The target was a U-box domain-containing protein from Streblomastix strix, possibly just one domain of it. The site consisted mostly of loops, with a few helix and strand residues, and the binder was an antibody Fv.

Target sequence: MNEGFICPITQEIMVDPVIAEDGISYEREAIVDWLKVNKTSPITRQRMSGRLQPDLELKKKIEYKN

Starting Fv: VH: QVQLVQSGAEVKKPGSSVKVSCKASGGTISNSVISWVRQAPGQGLEWMGWIVVIFGTTNYAQKFQGRVIITADESSNTAYMELNSLKSEDTAVYYCAKEDIKQGPDGRYRIDYDRDIWGQGTMVTVSS VL: DIVLTQTPLSLPVSLGDQASISCRSSQSLYHKNIPTFLHWYLQKPGQSPKLLIYKASNRASGVPDRFSGSGSGTDFTLKISRVEAEDLGVYFCSQNFNFKFRTFGAGTKLELK

Folding the sequences together gives this model.
């Protein structure tokens, strides 16, 4: 399973990645805005809450590769 | 001027594998997304997957998950697509396509779709 | 997967005609403050596909201004104001809304009557 360094919503290299309940990392601002109007994963379409956790490991990998 | 040159046509037996190469010249693949798209004779375009070269990350279309492997070798400026367990319905022209990742005015890095470049295609024929 | 349905599948024209090609997405491609990742390609006979329009409405470099893209949400249109011989071929819409997966429409063949 590949790790996403590019936000699925913005299609930009993430600066502030967060993990949503679907286990996928997104740019924080993008997934927060998505979940204000959609109560589902952008990818799986399954219902999920607005619970988000920083993806600090991915953030380090992005900063190292950039 | 950036160009993508693909390896030559191949004739394969069912059950075998094929590995198609896609070499860039006039630019680097390192800051690129490389997609593989195929087209069966007389048919439309079918996306197989992509690789974000700098990160080495891949996504595959569900149909090809488990049969396709997309890789890139930055030192040779070449991307590869390997398709395993070939069947007659895999007979198609296989294209690579390159899109650059560029920094925008806001400092964010994103895909520059305006720099979309395709290879010439590689015919793969699977017959017994 | 997001299914893109193109209509018509074949579009016979005379040179100089206006042409209009529709692409309908099975899911909305709209998200506030995010570009609409819907693109149009032309594949001329014997050639690789070439990008015409990206992000619904932006012409790629070198594409004549007789080509325009429009639409939002689920319904998208490519228009050619005056068809020229070099415009003949198969037009595909493509989406990569969530970036993890890309799909193509089945194509619309623009051909002479």
């Amino acid at each position: 399973m590949n790790e996403g360094f590019i936000c699925p919503i913005t299609q930009e290299i993430m600066v502030d990645p967060v993990i949503a309940e679907d286990g996928i990392s997104y740019e924080r601002e993008a997934i927060v805005d998505w979940l204000k109007v959609n109560k589902t994963s952008p990818i799986t379409r399954q219902r999920m809450s607005g619970r988000l956790q920083p993806d600090l490991e991915l953030k380090k990998k992005i900063e190292y590769k950039n | 001027q950036v160009q993508l040159v693909q390896s030559g046509a191949e004739v394969k037996k069912p059950g075998s594998s094929v590995k198609v190469s896609c070499k860039a010249s006039g630019g680097t693949i390192s800051n690129s997304v490389i997609s593989w798209v195929r087209q069966a004779p007389g048919q439309g375009l079918e996306w197989m997957g992509w690789i974000v070269v700098i990160f080495g990350t891949t996504n595959y279309a569900q149909k090809f998950q488990g049969r396709v492997i997309i890789t890139a070798d930055e030192s040779s400026n070449t991307a590869y697509m390997e398709l395993n367990s070939l069947k007659s319905e895999d007979t198609a022209v296989y294209y690579c396509a390159k899109e650059d990742i560029k920094q925008g005015p806001d400092g964010r890095y994103r895909i520059d779709y305006d720099r979309d470049i395709w290879g010439q295609g590689t015919m793969v024929t699977v017959s017994s | 997967d997001i299914v893109l349905t193109q209509t018509p599948l074949s579009l016979p024209v005379s040179l100089g005609d206006q042409a209009s090609i529709s692409c309908r997405s099975s899911q909305s491609l709209y998200h506030k403050n995010i570009p609409t990742f819907l693109h149009w390609y032309l594949q001329k006979p014997g050639q690789s596909p070439k990008l015409l329009i990206y992000k619904a409405s932006n012409r790629a470099s070198g594409v004549p201004d007789r080509f325009s893209g429009s639409g939002s949400g689920t319904d998208f249109t490519l228009k050619i104001s005056r068809v020229e011989a070099e415009d003949l071929g198969v037009y595909f819409c493509s989406q990569n809304f969530n970036f993890k997966f890309r799909t193509f429409g089945a194509g619309t063949k623009l051909e002479l009557k």

Binder residues are marked HC (heavy chain) or LC (light chain) and numbered sequentially along each chain, while unmarked residues belong to the target. At the outset, HC CDR2 lay against hydrophobic F5, I6 and I13, HC CDR3 reached acidic E12 and E27, and the LC loops covered Q11, W34 and I43. All structures and outcomes here were computed, and none was confirmed by experiment.

The first design, HC I101V + HC Y113H, underperformed the starting Fv in silico. HC I101 had only grazed I6 and I13, while HC Y113 had hydrogen-bonded to Q11. Both replacements were shorter and may have lacked the reach, but the variant could not be placed reliably on the target. The starting Fv remained the current lead.

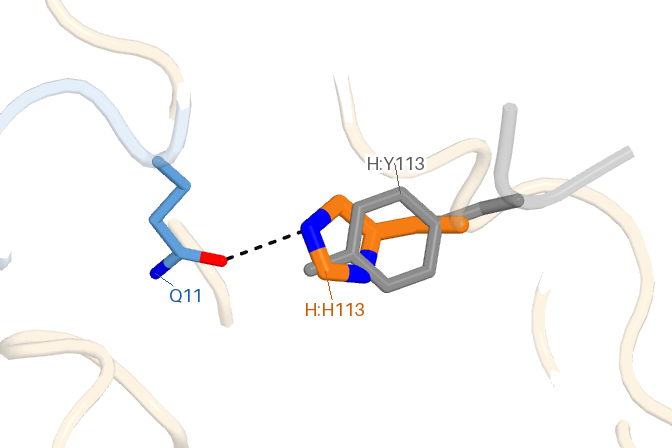
HC Y113H is shown near Q11, with the old side chain gray, the new one orange and the target blue. Here and below, any dashes link polar atoms that lie close in one sampled model; only those that persist from model to model count as bonds in the text.

LC H31R + LC K100L outperformed the start and became the current lead. Where histidine had simply rested on W34, LC R31 also lay against I9 and hydrogen-bonded to its backbone. LC L100 kept the contact with I43 and added P8, a nonpolar pair that plausibly suited leucine better than lysine. Either edit could have driven the gain, which came despite HC Y113 losing its bond to Q11.

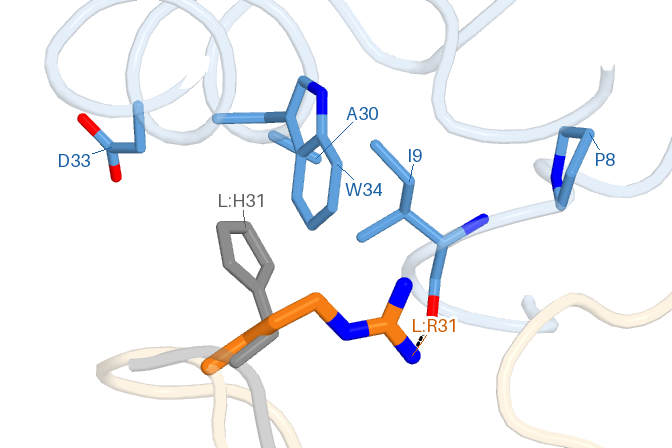
LC H31R is shown with target P8, I9, D33 and W34.

HC F55M + LC F97M + LC L100I underperformed the current lead by a wide margin. The HC F55 ring had spanned F5, I13 and K65, whereas methionine reached only F5. LC M97 loosened the contact with W34, LC I100 kept leucine's partners, and LC N96 lost a hydrogen bond to Q11. Reduced aromatic packing seemed a likely cause.

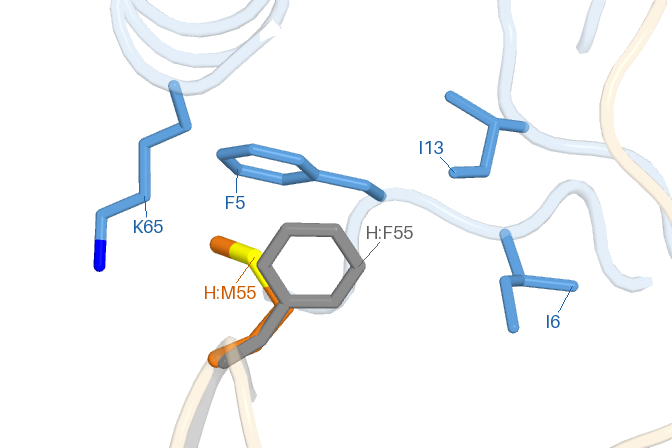
HC F55M appears among target F5, I6, I13 and K65.

With LC N96L + LC F99W, the design underperformed. Leucine kept the backbone hydrogen bond to Q11 but could not replace the one made by asparagine's amide. Tryptophan still covered I6, P8 and Q11, although it exchanged a main-chain bond with P8 for a bond to the I6 backbone. Removing a polar partner from Q11 may have been the cost.

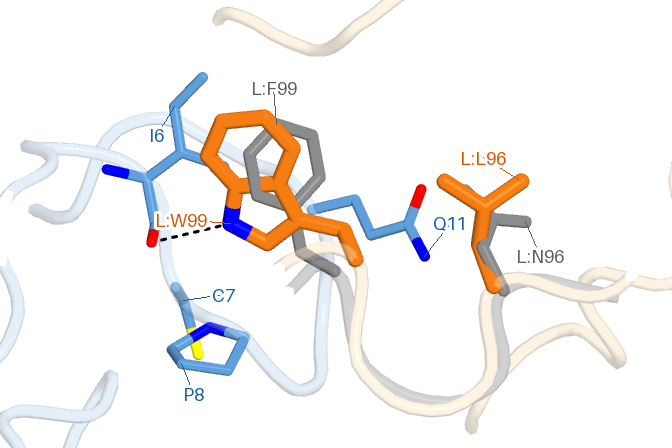
LC N96L + LC F99W is shown beside target I6, P8 and Q11.

HC T57D + LC F97Y outperformed the current lead in silico, and both edits were carried forward. HC D57 skimmed E3, G4 and F5, where threonine had skimmed only E3. LC Y97 sat loosely by P8, Q11 and W34, whereas phenylalanine had pressed against W34. These marginal contacts did not explain the gain.

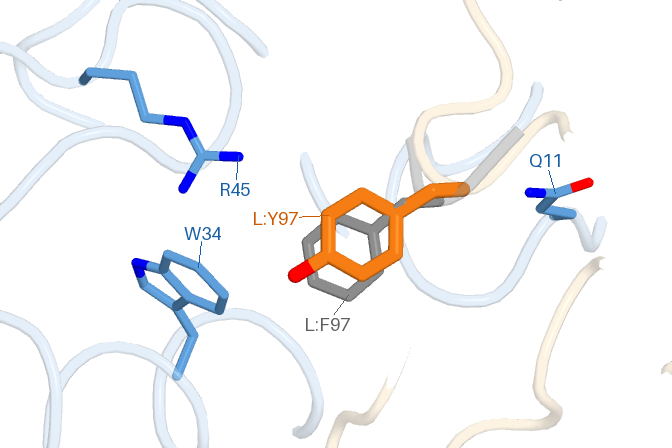
LC F97Y is drawn with target Q11, W34 and R45.

Next, HC R110W + LC F37D underperformed badly. HC R110 had formed a salt bridge with E12, and LC F37 had leaned on Q11. No dependable binding geometry emerged for the variant, but removing a positive charge and adding a negative one probably suited this acidic region poorly.

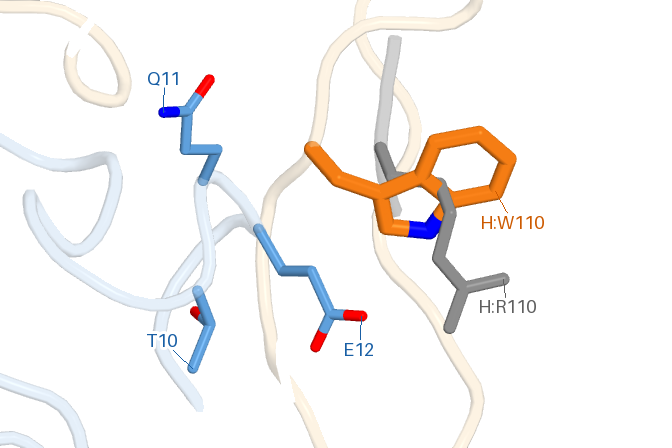
HC R110W is overlaid on the earlier design's pose, near target T10, Q11 and E12.

HC R108I + LC F37R also underperformed heavily. Isoleucine could not reproduce the salt bridges from HC R108 to E12 and E27, and the ring beside Q11 was again removed. The new contacts were too uncertain to read, though both designs that put a charge at LC 37 had now fared poorly.

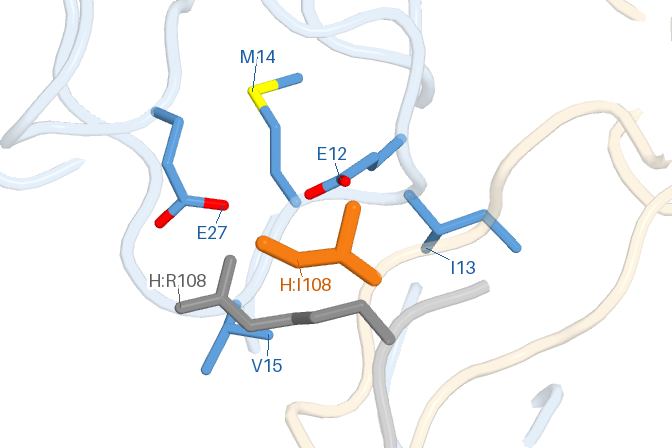
HC R108I is superposed on the earlier design's pose, with target E12, V15 and E27.

The design carrying LC I34F + LC F99N underperformed by a large margin. LC F34 kept isoleucine's contact with I9 and added T10. LC N99 stayed against I6 and P8 and bonded to the I6 backbone, but gave up both the contact with Q11 and the main-chain bond with P8. A small polar amide was probably a poor substitute for a ring on this largely nonpolar patch, though the extra bulk at LC 34 may also have mattered.

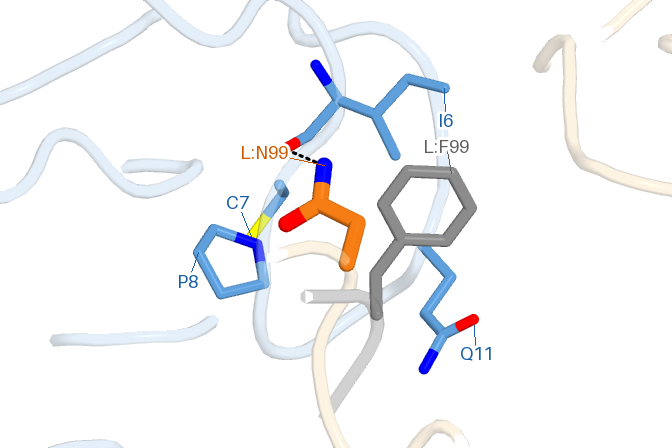
LC F99N is shown with target I6, C7, P8 and Q11.

The pair LC Y97D + LC N98D underperformed the current lead. LC D97 remained peripheral, now near R45 instead of W34, and LC D98 kept asparagine's contact with I43. Their neighbor LC F99 lost its main-chain bond with P8, suggesting that adjacent carboxylates disturbed the loop without earning a salt bridge.

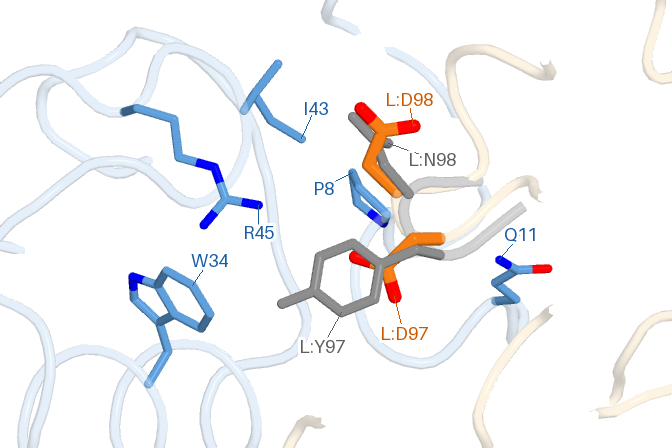
LC Y97D + LC N98D is drawn with target P8, Q11, W34, I43 and R45.

HC F55W + HC R108Q strongly underperformed in silico. Tryptophan kept F5 and K65 but lost I13, and neighboring HC I54 lost a backbone hydrogen bond to K65. Glutamine merely rested on E12, where arginine had paired with both glutamates and touched V15. An oversized ring, the missing charge or both could have been responsible.

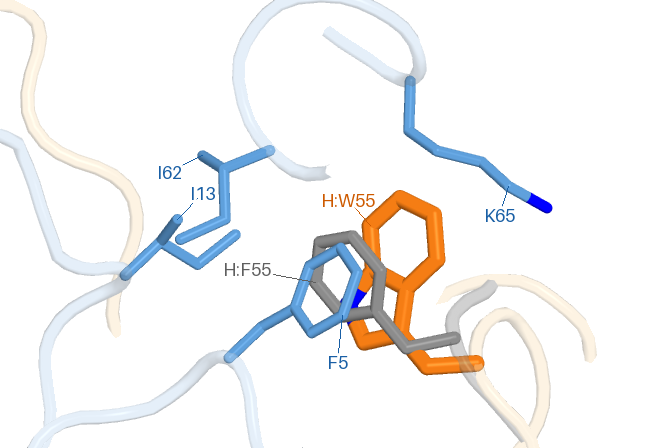
HC F55W appears beside target F5, I13, I62 and K65.

With HC Y109L + LC R31Y, the design underperformed severely. HC L109 preserved tyrosine's packing and main-chain bond with I13. LC Y31 still covered I9 and W34 and added P42, but lacked arginine's hydrogen bond to the I9 backbone. That was the only evident loss, and with gains elsewhere, the contacts did not account for so large a drop.

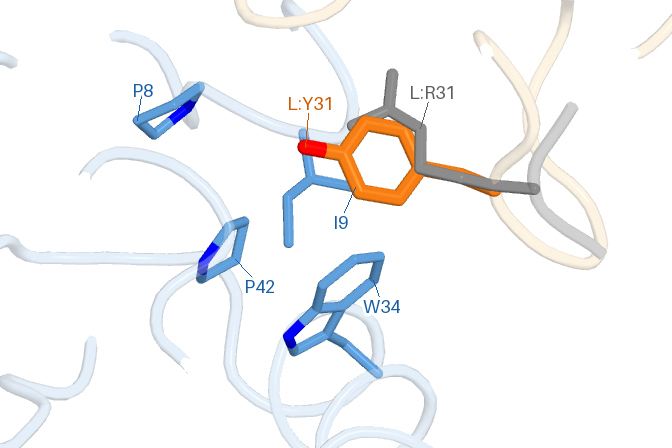
LC R31Y is shown among target P8, I9, W34 and P42.

HC R108K + LC R31S underperformed the current lead. Lysine kept the positive charge and lay against E12, yet made neither of arginine's salt bridges. Serine lost I9 altogether and only brushed W34, presumably because it was too short to span the two. This design alone could not separate those losses.

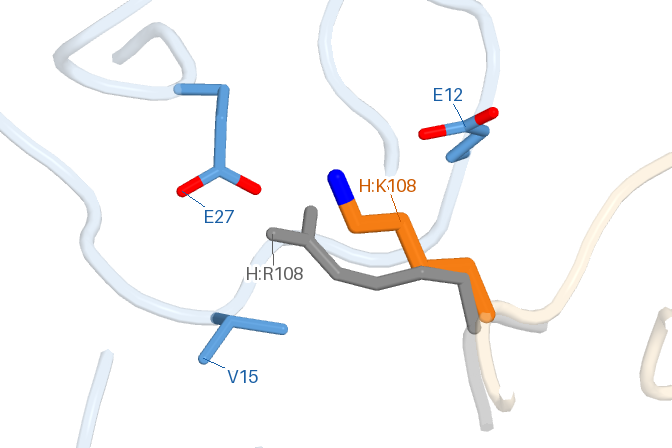
HC R108K is drawn near target E12, V15 and E27.

The combination HC R110V + LC Y97H also underperformed. Valine still touched E12 but could not form the salt bridge. Histidine stayed at the fringe by P8 and Q11, without tyrosine's light contact with W34, and LC R31 lost its bond to the I9 backbone. The lost charge pair was a plausible cause, consistent with the earlier tryptophan at HC 110.

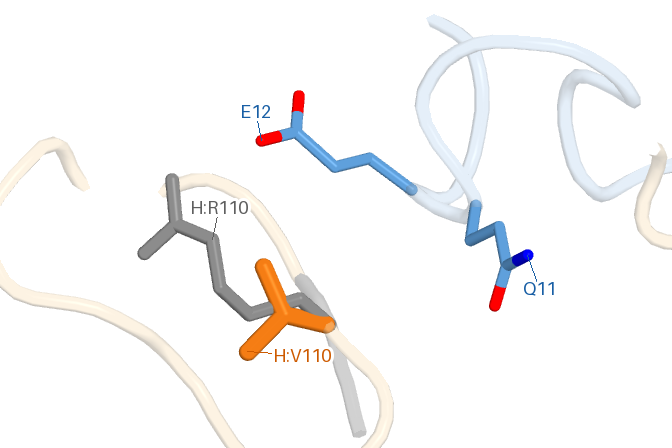
HC R110V is shown next to target Q11 and E12.

HC G56D + HC Y109L + LC R31Y underperformed by a wide margin. Neither glycine nor aspartate at HC 56 made a lasting contact with the target, although nearby HC I54 lost its backbone bond to K65. As before, HC L109 held on to I13, while LC Y31 gained P42 and lost the I9 hydrogen bond. The added aspartate did not rescue that pair.

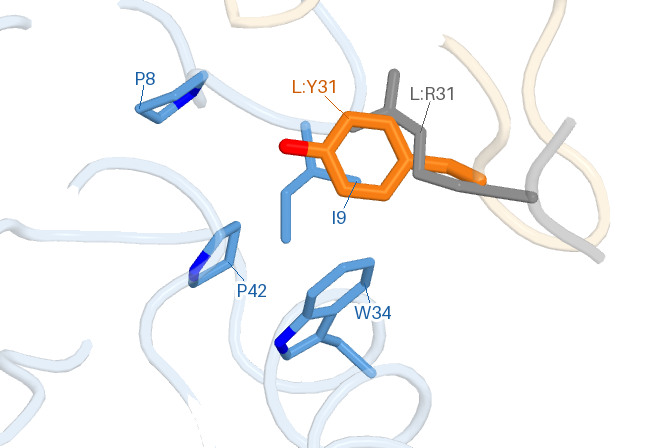
LC R31Y appears with target P8, I9, W34 and P42.

In silico, LC F99H + LC L100W greatly underperformed the current lead. Histidine touched only P8, losing phenylalanine's contacts with I6 and Q11 and its main-chain bond. Tryptophan found no stable partner, whereas leucine had sat on I43. One side chain seemed too small and polar for this surface, and the other too bulky.

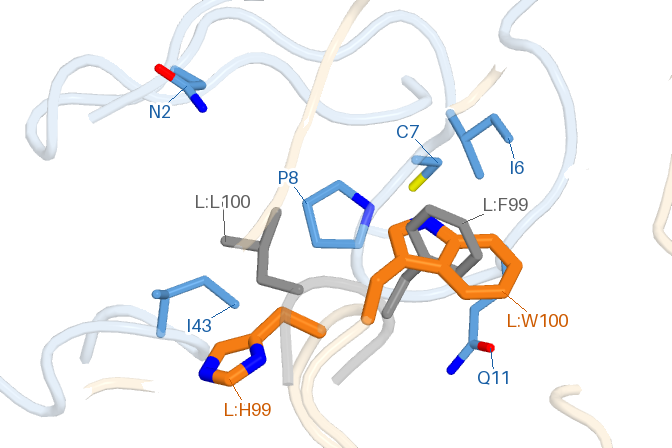
LC F99H + LC L100W is shown with target I6, P8, Q11 and I43.

HC F55Y + HC R108K roughly matched the current lead, and neither edit was kept. Tyrosine covered F5, I13 and K65 just as phenylalanine had, while lysine again lay on E12 without salt bridges. Unless tyrosine offset a loss, those bridges were dispensable when the charge remained. That pointed to LC R31S as the likelier problem in the earlier design with this lysine.

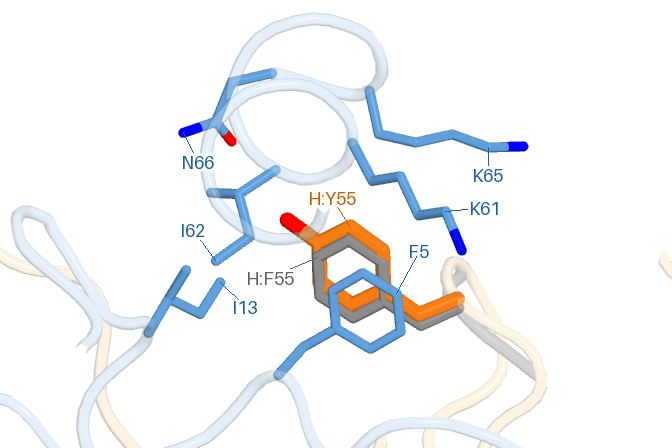
HC F55Y is drawn among target F5, I13, I62 and K65.

HC Y109K + HC I111V + LC F37W outperformed the current lead and replaced it. HC K109 kept the packing and main-chain bond with I13, and its long polar side chain added a hydrogen bond to N66. HC V111 formed a main-chain bond with Q11, which isoleucine had only grazed, and LC W37 kept a ring against the same residue. HC Y113 also bonded to and lay against Q11, while LC R31 lost its bond to the I9 backbone. Closer enclosure of Q11 and the new link to N66 plausibly explained the gain, though no single edit could be credited.

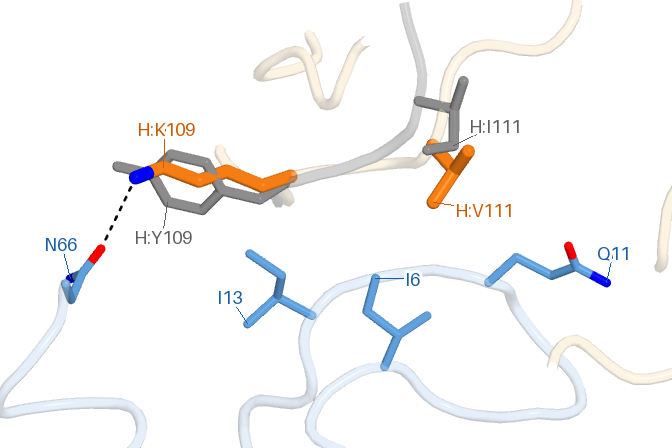
HC Y109K + HC I111V is shown with target I6, Q11, I13 and N66.

That design was the best overall, far outperforming the start in silico with a confidently predicted interface. It carried HC T57D + HC Y109K + HC I111V together with LC H31R + LC F37W + LC F97Y + LC K100L.

Final Fv: VH: QVQLVQSGAEVKKPGSSVKVSCKASGGTISNSVISWVRQAPGQGLEWMGWIVVIFGDTNYAQKFQGRVIITADESSNTAYMELNSLKSEDTAVYYCAKEDIKQGPDGRKRVDYDRDIWGQGTMVTVSS VL: DIVLTQTPLSLPVSLGDQASISCRSSQSLYRKNIPTWLHWYLQKPGQSPKLLIYKASNRASGVPDRFSGSGSGTDFTLKISRVEAEDLGVYFCSQNYNFLFRTFGAGTKLELK

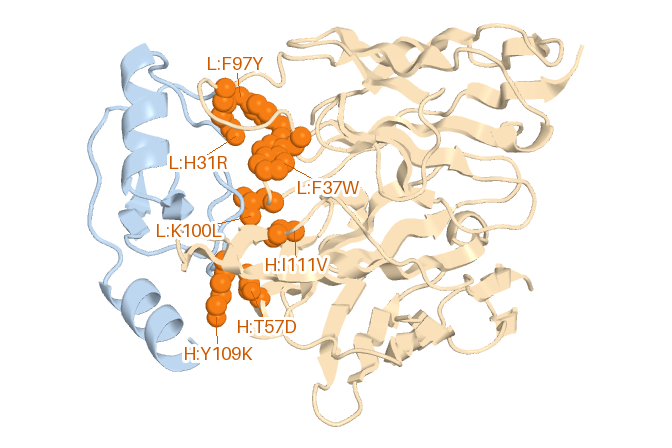
The whole final complex is shown with the target pale blue, the binder pale orange and the side chains that differ from the start as orange spheres.

Taken together, the predictions favored a binder that surrounded Q11, with hydrogen bonds from LC N96, HC Y113 and the HC V111 backbone, and an aromatic ring at LC 37. They favored positive charge facing E12 and E27, with arginine at HC 110 and arginine or possibly lysine at HC 108. At HC 109, lysine served by holding I13 while reaching N66. On the nonpolar patches, the preferred side chains were phenylalanine or tyrosine at HC 55 across F5 and I13, phenylalanine at LC 99 over I6 and P8, leucine at LC 100 against P8 and I43, and arginine at LC 31 along I9 and W34.

The predictions disfavored designs with neutral residues at HC 108 or HC 110, a charge at LC 37, paired acids at LC 97 and LC 98, small polar residues at LC 99, or serine or tyrosine at LC 31. Extra bulk was no general remedy, since tryptophan at HC 55, LC 99 or LC 100 appeared only in designs that underperformed. Because every design combined edits, each of these preferences remained an inference about a position.